The target is a gamma-glutamylcyclotransferase family protein from Thermodesulfobacteriota, and the binder is a 116-residue nanobody.

Target sequence: MKYYVFVYGTLRQGCSNHHLLKNARFLGRARTMEKYALYVDDFPYLYKEQPWSRIRGEVYEVDDDGFSRLDELENHPFWYQREKRAVILEGGVIMDVWVYFFPRAKGTLVNSGDYLASDLCCNR

Starting nanobody sequence: EVQLVESGGGLVQPGRSLTLSCAASGFIFSIEVMGWYRQAPGKQRELVAAIGSVSTYYADSVKGRFTISRDNAKNSIYLQMNSLRPEDTALYYCAAIDSDGWSTYWGQGTQVTVSS

Structure prediction before any mutation:
Amino acid sequence: MKYYVFVYGTLRQGCSNHHLLKNARFLGRARTMEKYALYVDDFPYLYKEQPWSRIRGEVYEVDDDGFSRLDELENHPFWYQREKRAVILEGGVIMDVWVYFFPRAKGTLVNSGDYLASDLCCNR
Amino acid sequence: EVQLVESGGGLVQPGRSLTLSCAASGFIFSIEVMGWYRQAPGKQRELVAAIGSVSTYYADSVKGRFTISRDNAKNSIYLQMNSLRPEDTALYYCAAIDSDGWSTYWGQGTQVTVSS
């Protein structure tokens, strides 16, 4: 099967876990249609219950094996919980994609909703 | 600037239908996506349906009951709401999303009340 995943943190291009998507098809940069709160501590934590900003990220197409590896990385459902949410790709295409949320605020709020703008982002 | 004017809200009985309309005016050339959000009393505003150039989106709670459409000649979008339920009661907002700055423009909202 094919799964569409929105990545907003360490899985983004140039970030520490991006290698886990090396066989995935990149569909483009995107923003979430709804607002959430992006926090950063040791990792990025996306808190869905606090509408703060649209979240910037990237959409990838993965197969069953790829999706299972992402669930292992995110320790779903025990650490992050994935849910489907609407995003807008560059060019105005709307997609319903998997997003890994965290059940509480953890760390420092990133006002822009862009992990790459945080001091802990992987583009050094 | 972009102005959005909603219409078509009202009081209806469960199981009935309504059509919401939203007309866009002003500087609309950079608008890529339009849609409908709703906010029920005591709840957060939620996305209901959206329409882009070649795509549509529906929240799970409205799939199969609501249909979004667009008339480019009138710069308008519509939300056909069928099989209305009391939980669809909310203030419905038209929204337009600007491609350049990802700014959101909002209408004033139109009230939909589903009650016996």

The site on the target combines strands and loops. The strands carry Arg31, Arg56, Ala86, Ile88, Gly92, Val93, Ile94 and Asp96, while the loops include Met33, Glu34, Lys35, Lys48 to Pro51, Arg54 and Gly91. Numbering is sequential along each chain and follows no antibody scheme.

None of these nanobodies has been made or assayed; structures and binding effects alike are computed. Each mutant is compared with the parent sequence, meaning the best design up to that point.

## Val33His in CDR1

Predicted binding by the Val33His mutant trails that of the parent sequence. Neither nanobody can be placed reliably on the target, so there are no trustworthy contacts to explain why a larger, polar ring does worse than valine.

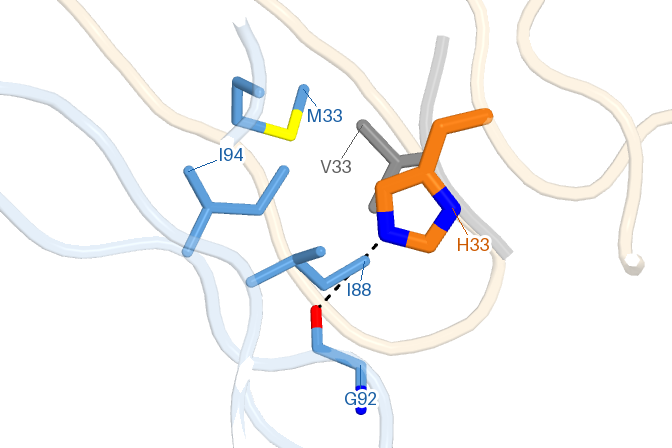
Val33His is shown with the old side chain in gray, the new one in orange, and target residues Met33, Ile88, Gly92 and Ile94 in blue. In every panel, a dashed line is a polar contact in that particular model; the text goes by what most predictions agree on, which may be fewer bonds.

## Ser55Val in CDR2

Ser55Val compromises the computed affinity. It trades a small hydroxyl-bearing side chain for a branched hydrocarbon, but with the binding mode uncertain before and after, we cannot point to a lost interaction.

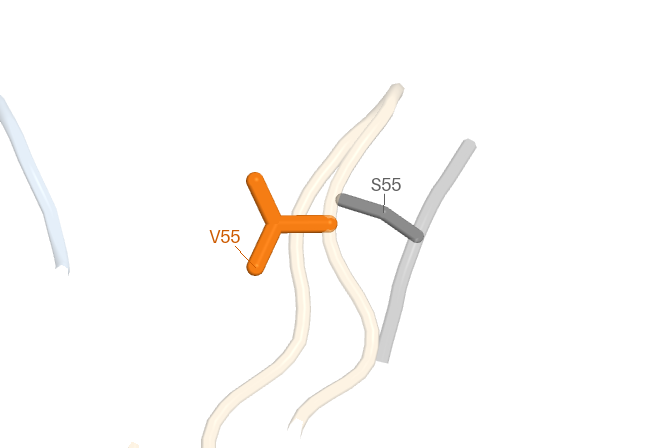
Ser55Val is shown with the old binder superposed on the new pose and no target residue near enough to draw.

## Val33Ser in CDR1

Following Val33Ser, the nanobody is expected to bind less tightly. The orientation remains unresolved. Since a small polar residue and a large one both rank below valine, the position may prefer a hydrophobic side chain.

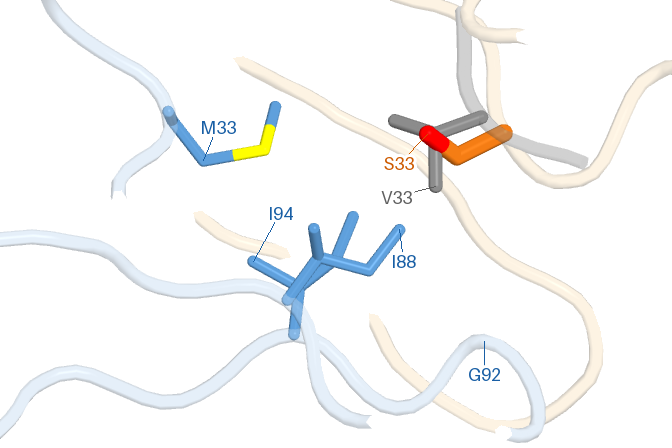
Val33Ser is shown with target residues Met33, Ile88, Gly92 and Ile94.

## Ser55Arg in CDR2

Predicted affinity for the Ser55Arg mutant goes down. Arginine adds both length and positive charge, and the modelled complex is too uncertain to say which matters.

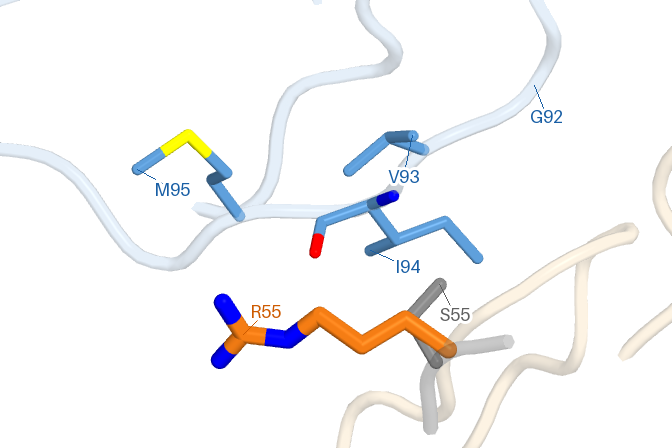
Ser55Arg is shown with target residues Gly92, Val93, Ile94 and Met95.

## Ile51Pro in CDR2

Ile51Pro is computed to be unfavorable for binding. Proline removes a backbone NH and restricts the main chain, which could disturb the start of CDR2. That is an inference from chemistry alone, as neither complex is dependable.

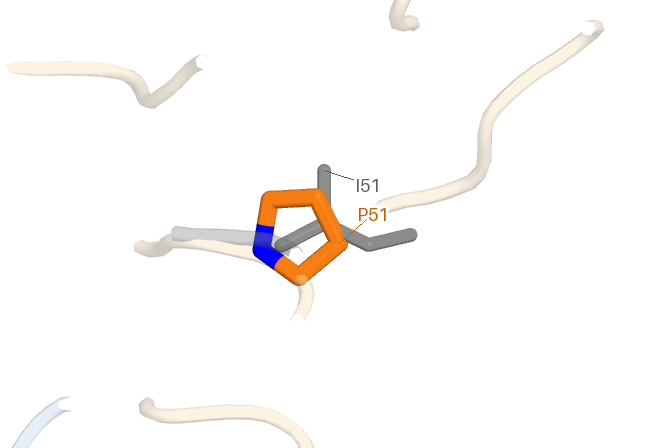
Ile51Pro is shown with the old binder superposed on the new pose and no target residue within drawing range.

## Tyr57Val in CDR2

Modelled binding by the Tyr57Val mutant falls short of that of the parent sequence. A broad aromatic side chain becomes a short, branched one, again without a settled interface to interpret. The starting nanobody remains the parent sequence.

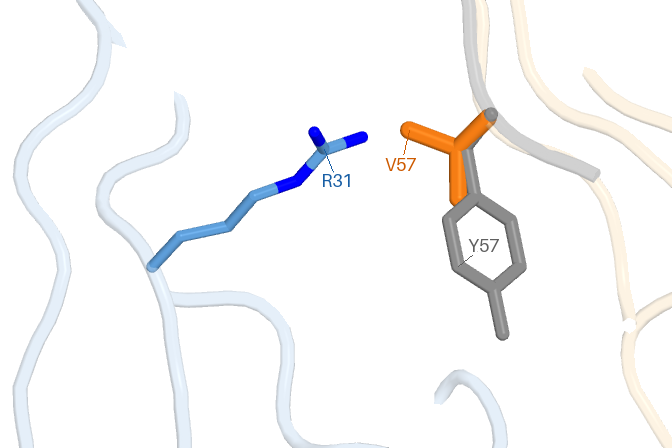
Tyr57Val is shown with target Arg31, the old binder superposed on the new pose.

## Trp102Glu in CDR3

Trp102Glu improves the predicted affinity. With tryptophan there is no reliable placement; with glutamate, the side chain lies at the fringe of target residues Lys35, Arg54 and Ser112. An acid plausibly suits this basic neighborhood better than a bulky indole, although such glancing contacts do not fully explain the gain. Glu102 is carried forward.

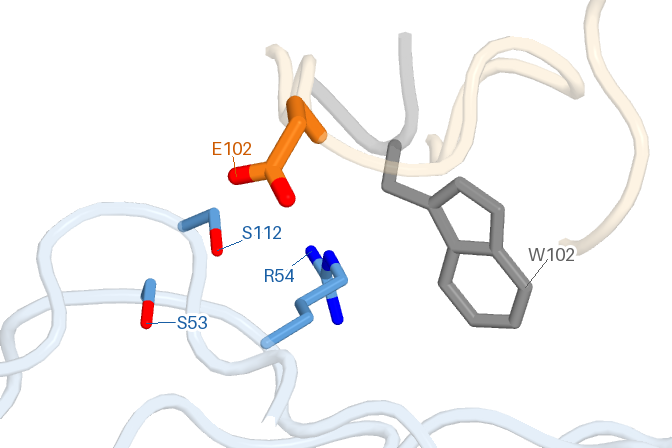
Trp102Glu is shown with target residues Ser53, Arg54 and Ser112, the old binder superposed on the new pose.

## Thr104Glu in CDR3

Following Thr104Glu, the nanobody is predicted to bind far more tightly. Threonine offers a hydrogen bond to target Arg54, whereas the longer, charged glutamate forms salt bridges with both Arg54 and Lys35.

Contacts also appear elsewhere. Binder Glu32 hydrogen-bonds to the backbone of target Gly92, binder Val33 rests against that same glycine, and binder Tyr37 hydrogen-bonds to the backbone of target Met33. The charge pairing probably helps seat the whole binding face. Glu104 joins Glu102 in the parent sequence.

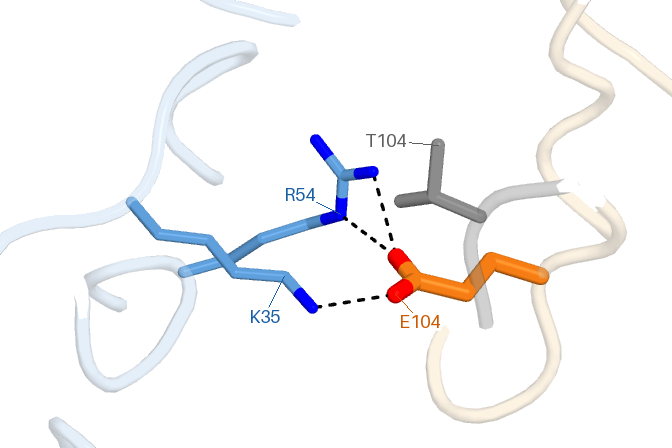
Thr104Glu is shown with target residues Lys35 and Arg54.

## Tyr57His in CDR2

Predicted affinity drops for the Tyr57His mutant. Tyrosine lies across target Ala86, Ile94 and Asp96, and histidine keeps the first two but no longer reaches Asp96. The smaller ring seems to give up contact surface without supplying anything in return.

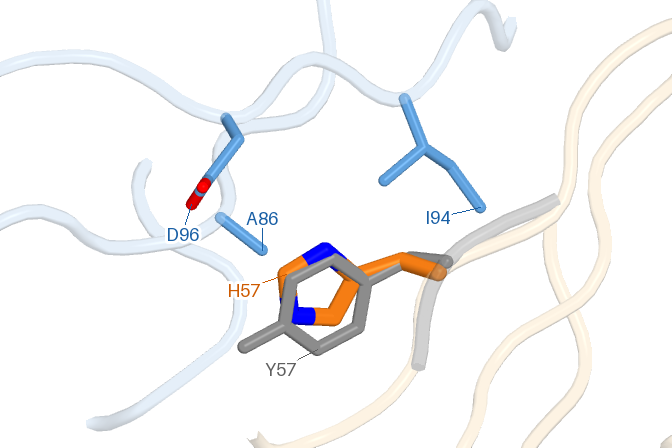
Tyr57His is shown with target residues Ala86, Ile94 and Asp96.

## Tyr57Asn in CDR2

Tyr57Asn has essentially no effect on computed binding. Asparagine still touches target Ile94, loses Ala86, and replaces the packing against Asp96 with a hydrogen bond. Binder Ser55 also stops leaning on Ile94. The new hydrogen bond, which histidine does not make, may offset the lost surface. With no net gain, the parent sequence keeps tyrosine.

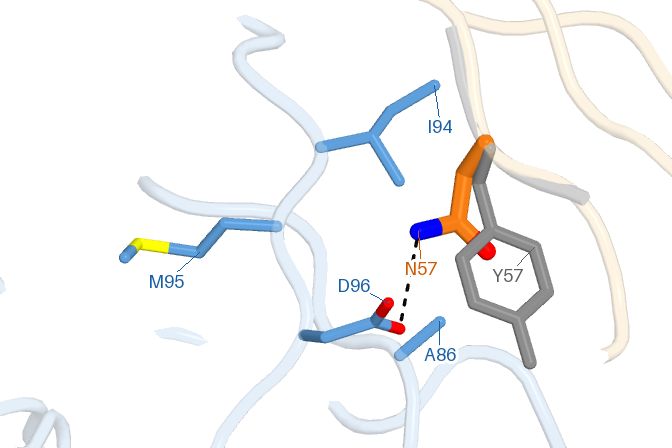
Tyr57Asn is shown with target residues Ala86, Ile94, Met95 and Asp96.

## Tyr57Ile in CDR2

Predicted binding by the Tyr57Ile mutant lags far behind that of the parent sequence. Isoleucine meets the same target residues as tyrosine, Ala86, Ile94 and Asp96, but the surrounding interface changes.

Binder Ser53 gains hydrogen bonds to the target backbone at Gly91 and Gly92. Meanwhile target Gly92 loses its hydrogen bond with binder Glu32 and its packing with binder Val33, and binder Tyr37 loses a hydrogen bond to target Arg54. A beta-branched side chain may fit awkwardly here and shift the nanobody, which would agree with the result for valine.

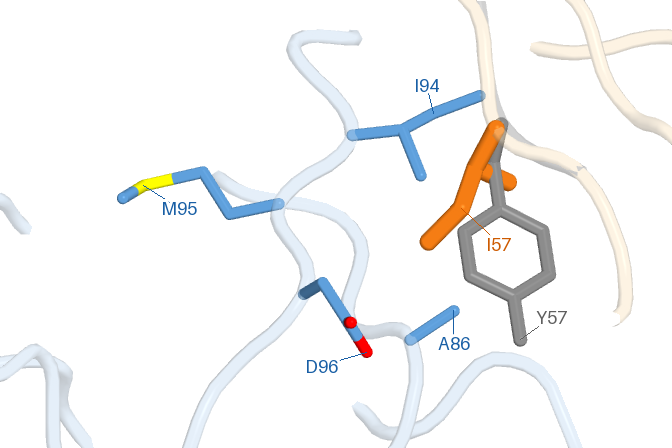
Tyr57Ile is shown with target residues Ala86, Ile94, Met95 and Asp96.

## Ala50Met in the framework

Ala50Met severely compromises the modelled affinity. Alanine only grazes target Met33 and Ile94, while methionine presses directly against Met33. Other contacts give way: binder Val33 leaves target Met33, binder Ile97 leaves target Ile88, and the backbone of binder Gly101 loses its hydrogen bond to target Arg31. The longer side chain probably acts as a wedge between the surfaces.

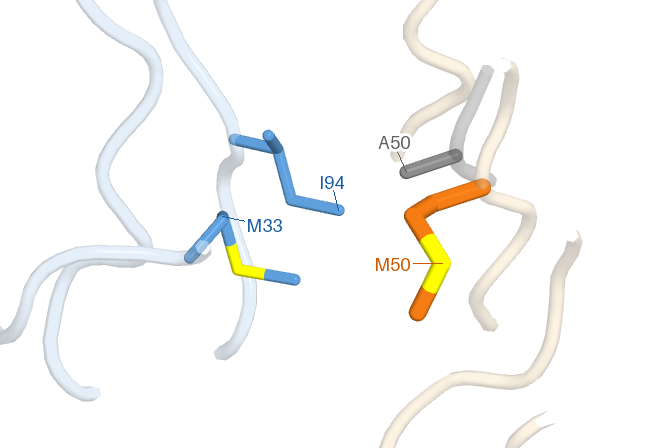
Ala50Met is shown with target residues Met33 and Ile94.

## Ser55Glu in CDR2

Following Ser55Glu, the nanobody is expected to bind much less tightly. Serine sits against target Ile94 and hydrogen-bonds to its backbone; glutamate loses both interactions and lies against Val93 instead. Hydrophobic, basic and acidic replacements have all ranked lower, suggesting that this position needs serine's small size and hydroxyl close to the target strand.

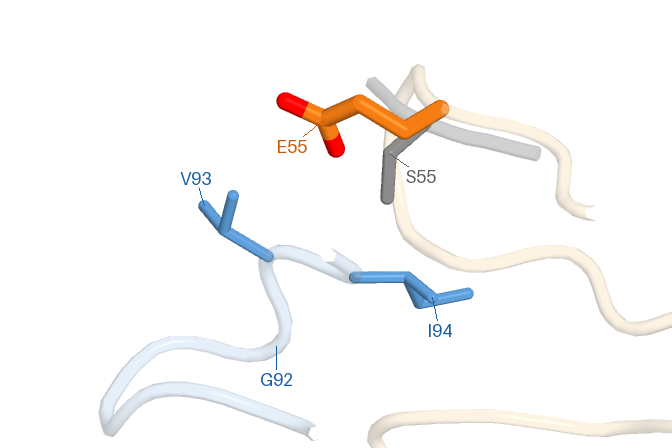
Ser55Glu is shown with target residues Gly92, Val93 and Ile94.

## Ile97Asp in CDR3

Predicted affinity for the Ile97Asp mutant goes up. Isoleucine makes packing contacts with target Met33, Arg54 and Ile88. Aspartate gives up Met33, stays against Ile88, and forms a salt bridge with Arg54.

Binder Val33 also loses contact with target Met33, and the hydrogen bonds from binder Tyr37 to target Arg54 and from binder Gly101 to target Arg31 disappear. Placing another carboxylate beside Arg54 apparently outweighs these losses. Asp97 enters the parent sequence.

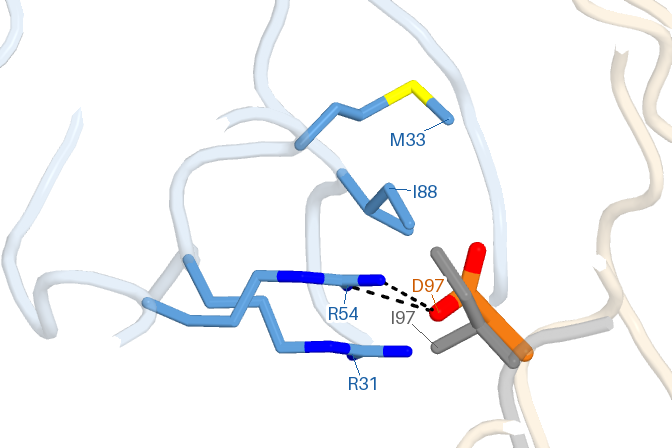
Ile97Asp is shown with target residues Arg31, Met33, Arg54 and Ile88.

## Tyr57Ile with Asp97 present

In this background, Tyr57Ile is computed to be unfavorable, though less severely than before. Both side chains touch target Ala86, Ile94 and Asp96, so the contacts do not explain the difference. A flat ring may simply match this surface better than a branched chain.

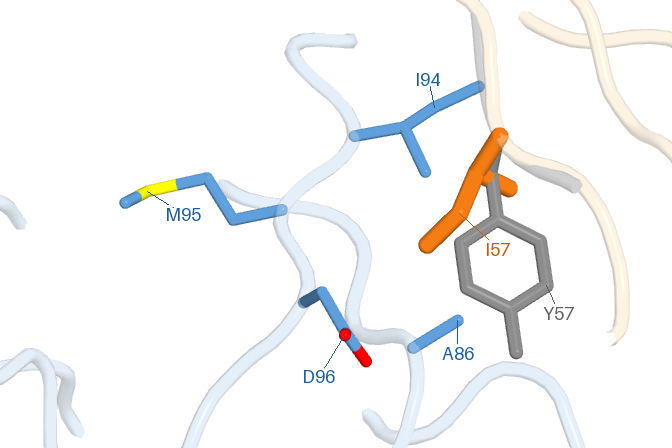
Tyr57Ile is shown beside Ala86, Ile94, Met95 and Asp96 of the target.

## Asp97Glu in CDR3

Modelled binding by the Asp97Glu mutant falls far below that of the parent sequence. Glutamate keeps the salt bridge to target Arg54, lies along that arginine, and adds a bridge to Arg31, but it loses aspartate's contact with Ile88. Binder Val33 shifts from target Gly92 to target Met33, and the backbone of binder Gly101 loses its hydrogen bond to target Arg56.

The charge is unchanged, so the likely cause is the extra methylene disturbing the fit. An added salt bridge need not pay for the rearrangement around it.

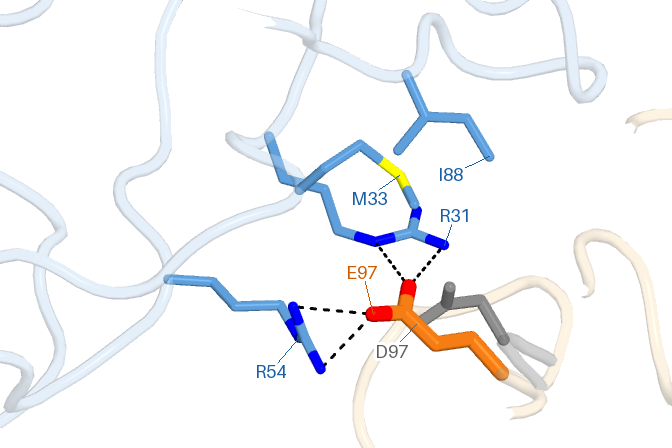
Asp97Glu is shown with target residues Arg31, Met33, Arg54 and Ile88.

## The resulting nanobody

The best design of the series carries Ile97Asp, Trp102Glu and Thr104Glu. It ranks far above the start in predicted binding, and its interface is modelled with confidence.

Final sequence: EVQLVESGGGLVQPGRSLTLSCAASGFIFSIEVMGWYRQAPGKQRELVAAIGSVSTYYADSVKGRFTISRDNAKNSIYLQMNSLRPEDTALYYCAADDSDGESEYWGQGTQVTVSS

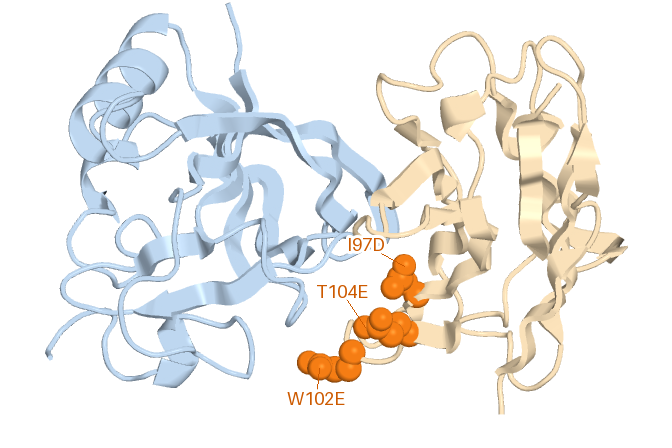
The whole complex is shown with the target in pale blue, the binder in pale orange, and the side chains that differ from the start as orange spheres.

## What this target wants

The predictions favor an acidic CDR3 facing the target's basic residues. In the final model, binder Glu104, which brings the largest predicted gain, pairs with target Lys35 and Arg54. Binder Asp97 also pairs with Arg54 while touching target Ile88, and binder Glu102 now forms a salt bridge with target Arg56.

Along the target strands, they favor a compact hydrophobic residue at binder position 33, where valine meets target Ile88, Gly92 and Ile94. Position 55 does best with serine bonded to the backbone of target Ile94, and position 50 with a small alanine beside target Met33. Position 57 takes tyrosine across target Ala86, Ile94 and Asp96, or about equally an asparagine hydrogen-bonded to Asp96.

Binder Glu32 adds a salt bridge to target Arg31, and framework residues Tyr37, Gln44 and Leu47 engage the target loops at Met33, Glu34, Glu49 and Pro51. These binder positions are never varied, so their preferences remain open.

The predictions argue against polar replacements at binder position 33, bulk at 50 or 55, proline at 51, histidine or beta-branched residues at 57, and a longer acid at 97. They favor complementary charge where the side chain delivering it also fits.